# Side-chain edits in a nanobody against a methionine transporter protein

The target is a methionine ABC transporter ATP-binding protein, and the sequence used here may be a single domain of it. The site is a helical surface that mixes nonpolar and charged side chains.

Target sequence: MILPAERELRTVLARFAQARIDHDVCPTGSTSRILEDATYTLCVLTGARTAEQALRTADTLLEQYAGRVTVSVEDETLAA

Starting nanobody: QVQLVETGGGLVQPGGSLRLSCTASGYISSSYQMNWVRQAPGKGLEWLSGITLGIDFTYYVDSVKGRFTISRDNAKNTLYLQMNSLQPDDTAVYFCARSSWPTANPGGMDYWGQGTQVTVSS

Predicted structure:
């Protein structure tokens, strides 16, 4: 799996989010097709089979791009 | 565990403004969506607005576009809803809620605040 560029991931996520919101608000054939297309693109970009898996992968990638030092409550590293 | 606490509700005249706050205790991942949802007397839940934290993309239902603004302050772990040009139809209990993915469906929200009452009385 090639790691996607941050800008590309954010663009694909925004398109998916808009499509999902639009479909939730107004479920029509048109909004369903737009959501299906956005979901497919998101899944291909993240290497996932489902939107749920794709979003979990995207969460991990966004944390990596941010250069995020551990902000979770977990404590893993022992090096002082 | 995440706790959400809404403040800022109250009684306001038609045409008035209110700013709601939602303070989160605990960590909220960058992929989560934070949402404002309301419930008018005798009605179901109505999603109003959301912000996806990792991409800072905001969404609004058409009935509040131009009047309501969602925003956040990461340093305070706080979500805001600025409500302008309020009308009696905006009277409701307003909830802050978290979802683990972009959605306008209240059924997709896993943590809810207790709600804050907004009353717009002519």
């Amino acid at each position: 799996m090639i790691l996607p560029a941050e800008r590309e991931l954010r663009t694909v996520l925004a398109r998916f989010a808009q499509a999902r919101i639009d479909h939730d608000v107004c479920p029509t054939g048109s909004t369903s097709r737009i959501l299906e297309d956005a979901t497919y693109t998101l899944c291909v970009l993240t290497g996932a089979r489902t939107a749920e898996q794709a979003l979990r992968t995207a969460d991990t990638l966004l944390e990596q791009y941010a250069g995020r030092v551990t902000v979770s409550v977990e404590d893993e590293t022992l090096a002082a | 565990q995440v706790q959400l606490v809404e403040t800022g509700g109250g009684l306001v005249q038609p045409g008035g403004s209110l700013r709601l706050s939602c303070t989160a205790s605990g960590y909220i991942s960058s992929s989560y969506q934070m949402n404002w949802v309301r419930q008018a007397p005798g009605k179901g839940l109505e999603w109003l607005s959301g912000i996806t934290l990792g991409i800072d993309f905001t969404y609004y239902v058409d009935s509040v576009k131009g009047r309501f603004t969602i925003s956040r302050d990461n340093a305070k772990n706080t979500l805001y809803l600025q409500m302008n040009s309020l009308q009696p139809d905006d009277t409701a209990v307003y909830f802050c809620a978290r979802s683990s993915w972009p959605t306008a469906n209240p059924g997709g929200m896993d943590y809810w605040g207790q709600g804050t009452q907004v009353t717009v009385s002519s």

All structures and outcomes here are computed, and none comes from an experiment. Each variant is made from, and compared with, the best design so far, called the incumbent. Numbering is sequential along each chain and follows no antibody scheme.

## S31P and M109F

Ser31 in the binder's CDR1 loop hydrogen-bonds to target Asp59, while Met109 in CDR3 has no consistent target contact. Together, the edits are predicted to be harmful. No reliable binding pose emerges. Proline lacks serine's hydroxyl and backbone NH, which may matter, but either edit could be responsible.

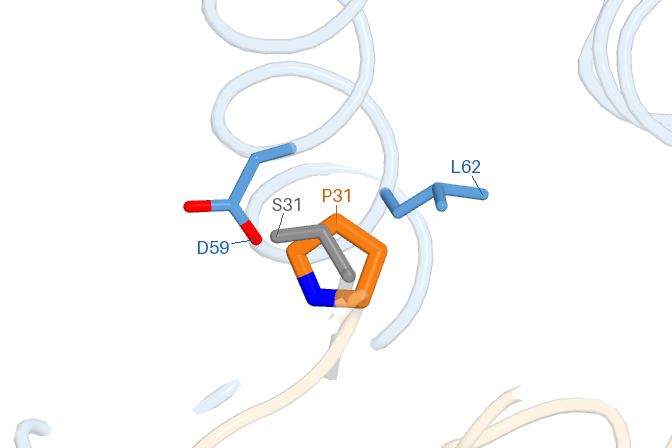
S31P overlaid on the incumbent's pose, with the old side chain gray, the new one orange, and target Asp59 and Leu62 blue. Throughout, dashed lines are the polar contacts of just the one model drawn; the text counts only contacts that most of the models share.

## P102R

Pro102 in CDR3 rests against target Ala17. With arginine there, predicted affinity falls. The binder cannot be placed with confidence, perhaps because a long, charged side chain suits this small nonpolar contact poorly.

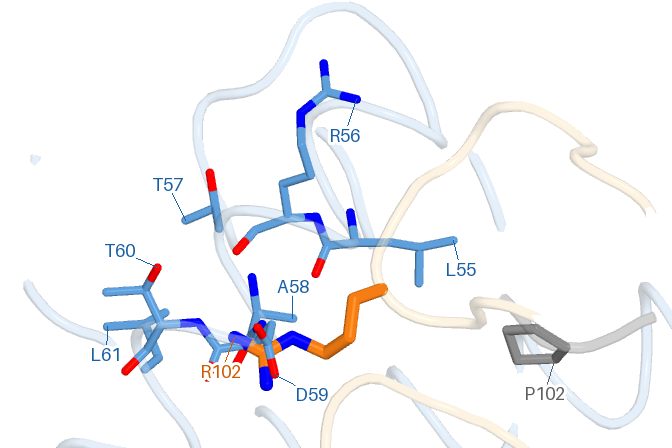
P102R overlaid on the incumbent's pose, near target Leu55, Arg56 and Asp59.

## W101D

Trp101 in CDR3 lies against target Arg20 and Leu55. The predicted effect of aspartate is strongly negative, and no dependable pose results. Although aspartate could in principle pair with arginine, this position probably needs nonpolar surface.

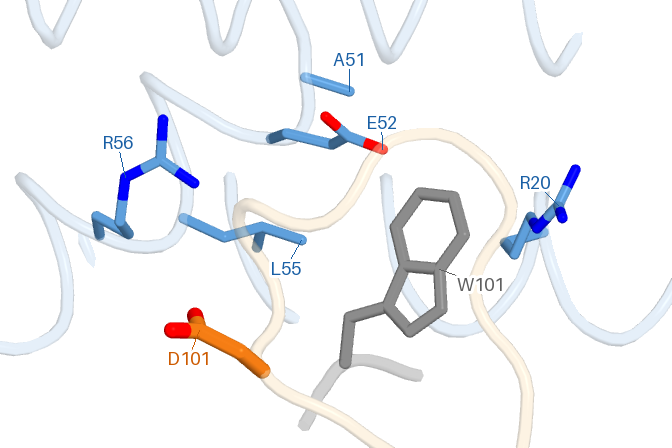
W101D overlaid on the incumbent's pose, near target Arg20, Glu52 and Leu55.

## Y27Q and T103K

Tyr27 in CDR1 touches target Val71, and Thr103 in CDR3 hydrogen-bonds to target Asp24. The variant comes out behind in the prediction. Its placement is uncertain, so contacts cannot show which edit is costly.

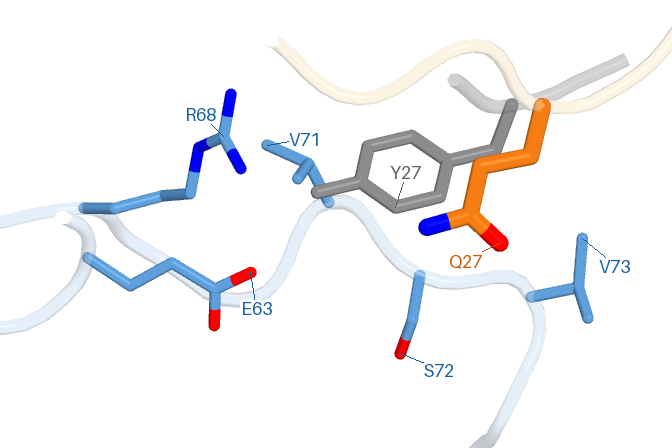
Y27Q overlaid on the incumbent's pose, near target Glu63, Arg68 and Val71.

## P102Q

Glutamine replaces the binder's Pro102, which touches target Ala17. The edit is predicted to be harmful, and the starting design remains the incumbent. The pose is again unresolved. Since glutamine is neutral, losing proline's rigid ring may matter more than gaining a charge.

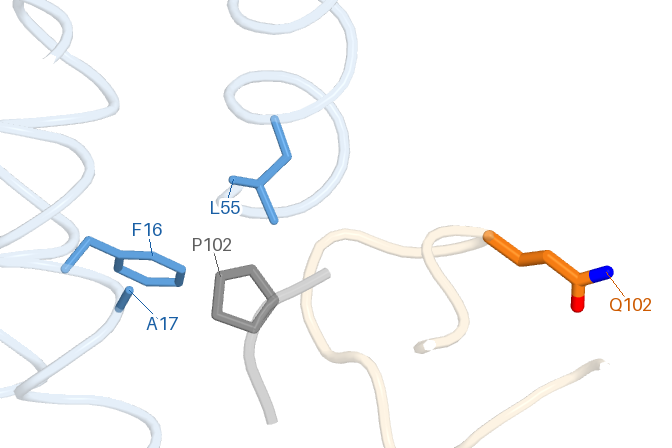
P102Q overlaid on the incumbent's pose, near target Phe16, Ala17 and Leu55.

## W101L

Leucine replaces the binder's Trp101 beside target Arg20 and Leu55. Predicted affinity rises, and this variant becomes the incumbent.

Leu101 keeps both partners and adds target Ala51 and Glu52. The neighboring Pro102 now also meets target Phe16 and Arg20, and binder Ser30 gains a backbone hydrogen bond to target Asp59. A smaller side chain that is still nonpolar may let the loop settle closer.

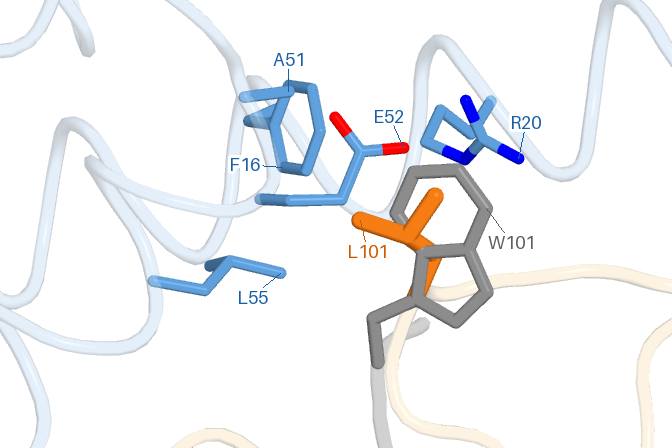
W101L among target Phe16, Arg20, Ala51, Glu52 and Leu55.

## Y27I and T103V

In the incumbent, Tyr27 hydrogen-bonds to target Asp59 and Glu63, and Thr103 to target Asp24. The predicted effect of the pair is negative. Ile27 makes no lasting contact, and Val103 only grazes target Arg20, Ile21 and Asp24. Each edit removes a hydroxyl, so lost hydrogen bonding is a plausible cause, though the cost cannot be divided between them.

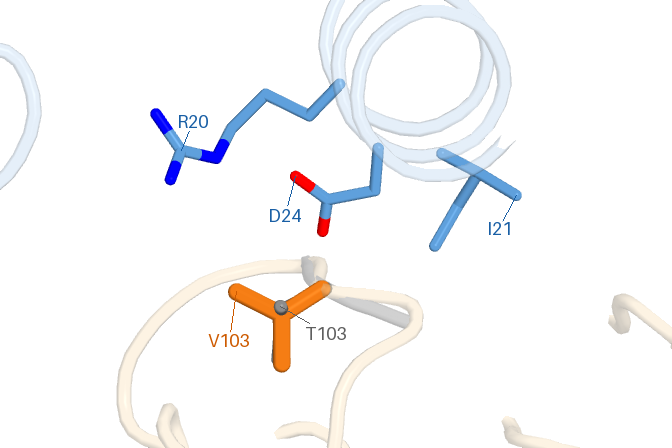
T103V beside target Arg20, Ile21 and Asp24.

## P102I

The binder's Pro102 now sits against target Phe16, Ala17 and Arg20, with a backbone hydrogen bond to that arginine. Isoleucine comes out behind in the prediction. It preserves these contacts and adds target Ile21, but binder Leu101 loses target Arg20. Proline may therefore help by positioning its neighbor.

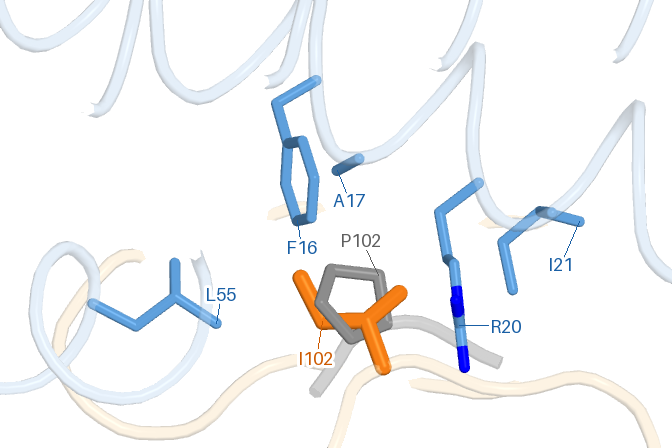
P102I with target Phe16, Ala17, Arg20 and Ile21.

## G54L

Gly54 in CDR2 makes a backbone hydrogen bond to target Arg10. With leucine, predicted affinity rises sharply, and G54L joins W101L in the incumbent.

Leu54 reaches target Leu13, Leu55, Ala58, Asp59 and Leu62. Nearby contacts rearrange: binder Ser31 gains target Leu55 and Arg56, while binder Leu101 loses target Leu55 and binder Ser30 loses its hydrogen bond. The gain probably comes from covering a largely hydrophobic patch that glycine, with no side chain, cannot fill.

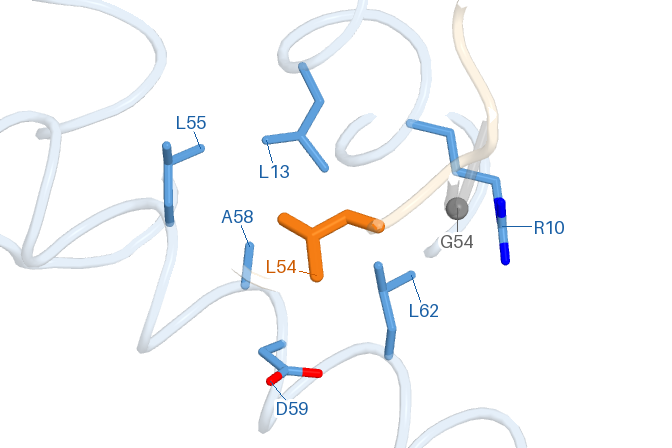
G54L with target Arg10, Leu13, Leu55, Ala58, Asp59 and Leu62.

## I55Y

Ile55 in CDR2 nestles against target Arg10, Leu13 and Ala14. Tyrosine is predicted to be very harmful. On the target, it keeps Leu13 and reaches Ala17 but gives up Arg10 and Ala14. Binder Trp47 also loses target Ile21. The long aromatic side chain seems to fit poorly where a compact, branched one sits well.

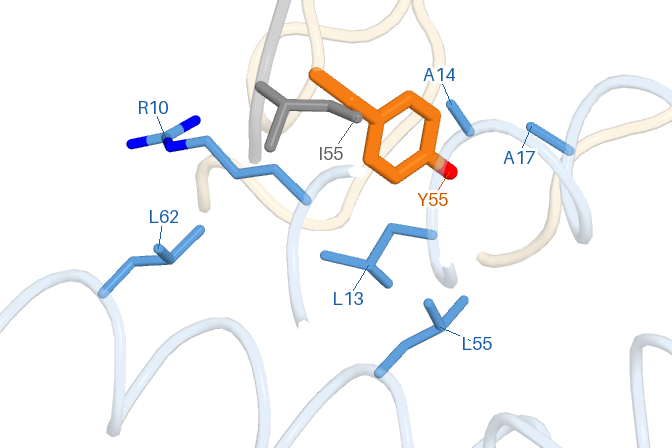
I55Y near target Arg10, Leu13, Ala14 and Ala17.

## T52F and F57I

In CDR2, Thr52 only brushes target Ala17, while Phe57 covers target Ala14, Ala17 and Gln18. The pair is predicted to be helpful, and both edits are carried forward.

Phe52 contacts target Leu13, Ala17 and Leu55, whereas Ile57 retains only target Ala14. In CDR1, Tyr32 takes over from Ser31 against target Leu55 and Arg56, and Ser30 also meets that arginine. Moving aromatic bulk toward the target's leucines may bury more nonpolar surface, but neither edit is tested alone.

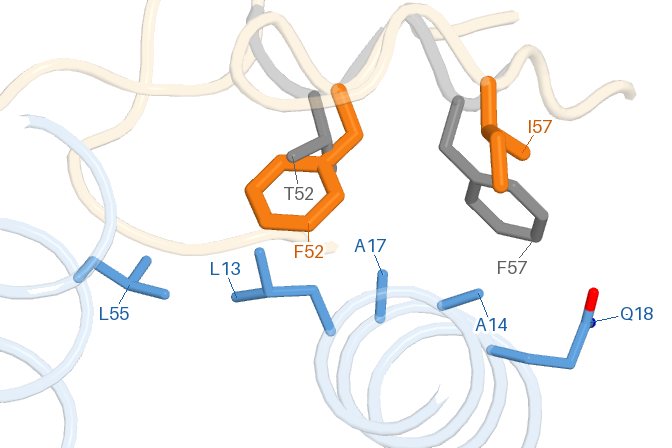
T52F and F57I with target Leu13, Ala14, Ala17, Gln18 and Leu55.

## P102E

Glutamate replaces the binder's Pro102 against target Phe16, Ala17 and Arg20. Predicted affinity falls steeply. The binder shifts, Glu102 scarcely reaches target Arg20, and binder Ser30 and Tyr32 lose their packing against target Arg56. Any charge attraction apparently fails to repay the loss of proline's fit.

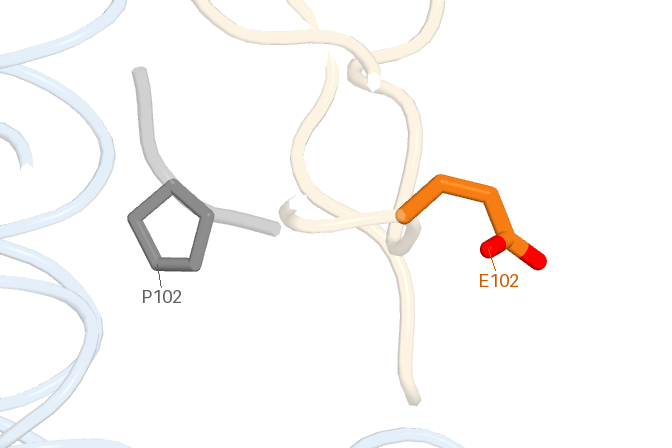
P102E with the incumbent overlaid on the new pose and no target residue near enough to draw.

## P102I and A104Q

The binder's Pro102 contacts target Phe16, Ala17 and Arg20, while its Ala104 touches target Ile21 and makes a backbone hydrogen bond to target Asp24. The variant comes out far behind in the prediction. The pose changes, and neither new residue holds a steady contact. Glutamine may crowd the loop, but P102I alone was tested in an earlier incumbent, so the share due to A104Q is unknown.

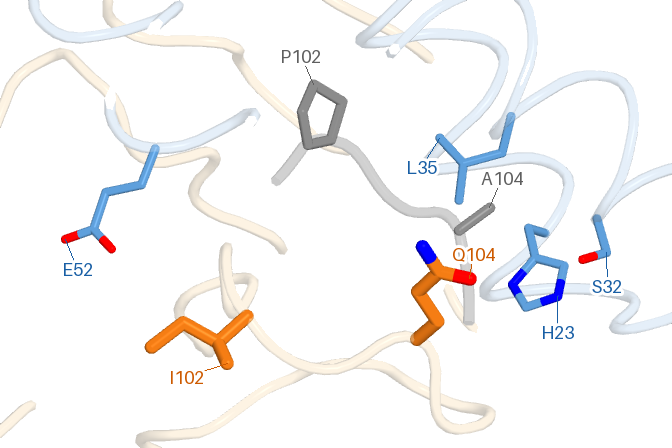
P102I and A104Q with target His23, Ser32, Leu35 and Glu52, and the incumbent overlaid on the new pose.

## P102F

Phenylalanine takes the place of the binder's Pro102 beside target Phe16, Ala17 and Arg20. The predicted effect is strongly negative. Phe102 reaches target Leu55 but loses both the packing and the backbone hydrogen bond with target Arg20, and CDR1 loses contacts too. Hydrophobicity alone appears to be no substitute for proline's shape.

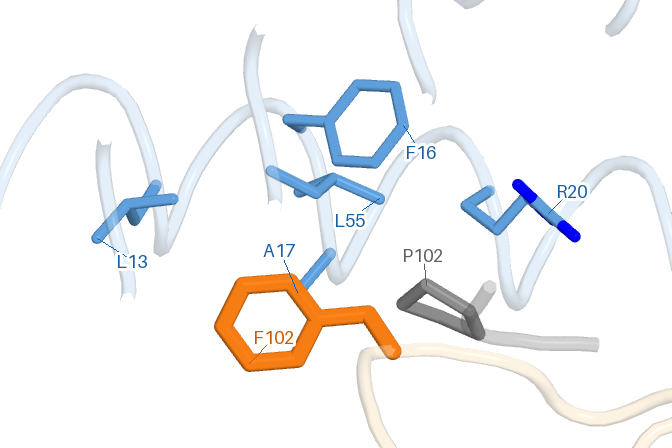
P102F among target Phe16, Ala17, Arg20 and Leu55.

## F52L and I55K

The binder's Phe52 lies on target Leu13, Ala17 and Leu55, and its Ile55 on target Arg10, Leu13 and Ala14. These edits are predicted to be very harmful, leaving no trustworthy pose. Leucine may underfill the ring's space, and lysine may be repelled by target Arg10, but the effects cannot be separated.

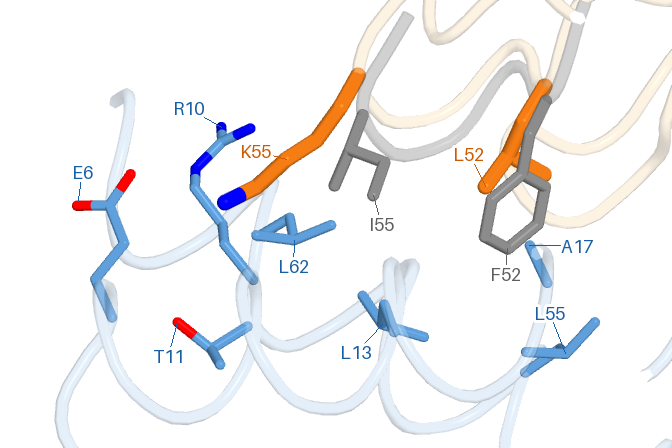
F52L and I55K overlaid on the incumbent's pose, near target Arg10, Leu13, Ala17 and Leu55.

## I55W and L101F

The binder's Ile55 touches target Arg10, Leu13 and Ala14, and its Leu101 touches target Arg20, Ala51, Glu52 and Leu55. With both made aromatic, predicted affinity falls sharply. In the shifted pose, Trp55 meets target Leu13, Ala17 and Leu55, while Phe101 keeps only target Arg20. Excess bulk at either position could explain this, in line with the earlier single edits.

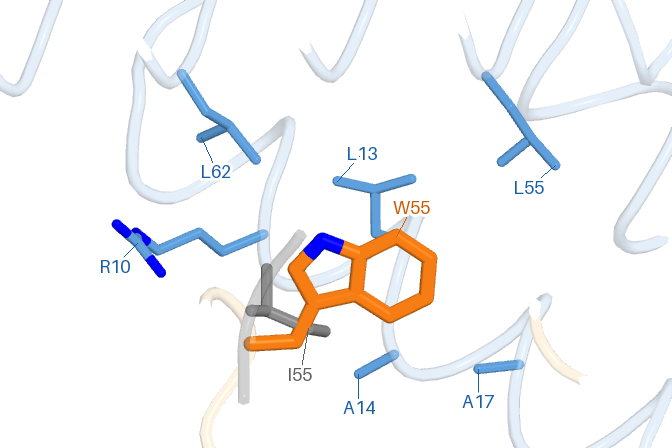
I55W near target Arg10, Leu13, Ala14 and Ala17.

## The design with T52F, G54L, F57I and W101L

The best design overall carries these four edits. It comes out far ahead of the start in the prediction, and its interface is modelled with confidence.

Final nanobody: QVQLVETGGGLVQPGGSLRLSCTASGYISSSYQMNWVRQAPGKGLEWLSGIFLLIDITYYVDSVKGRFTISRDNAKNTLYLQMNSLQPDDTAVYFCARSSLPTANPGGMDYWGQGTQVTVSS

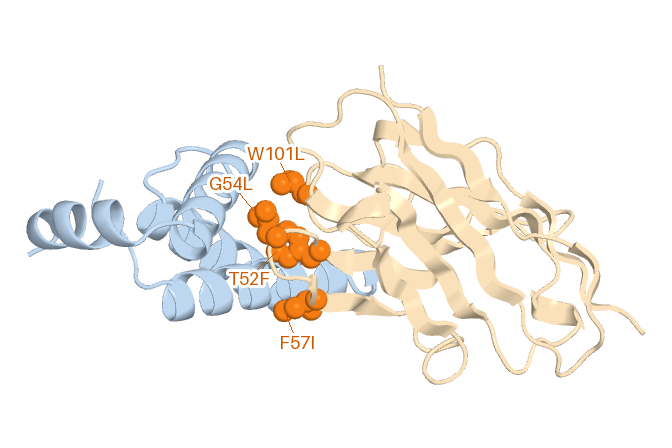
The final complex, with the target pale blue, the binder pale orange, and side chains that differ from the start as orange spheres.

## What this target wants from a binder

The predictions favor a nonpolar CDR2 over the target's leucine-rich patch. Binder Leu54, the edit with the largest predicted gain, ends up against target Leu55, Asp59 and Leu62. Binder Ile55 suits target Arg10, Leu13 and Ala14, and binder Phe52 and Ile57 are favored as a pair.

In CDR3, they favor a medium-sized aliphatic residue, leucine, at 101 and proline at 102, both against target Arg20. The small Thr103 and Ala104 supply hydrogen bonds to target Asp24, though neither is edited alone. Binder Ser30 and Tyr32 rest on target Arg56, and binder Trp47 and Tyr59 on target Ile21, but no variant tests these supporting contacts.

The predictions disfavor every tested replacement of binder Pro102, aspartate or a bulky ring at 101, and tyrosine at 55. Lysine or tryptophan at 55 and loss of the hydroxyls at 27 and 103 are also suspect, on the evidence of paired edits only. Overall, they favor filling open hydrophobic space with side chains of matching size while preserving the shape and hydrogen bonds of CDR3.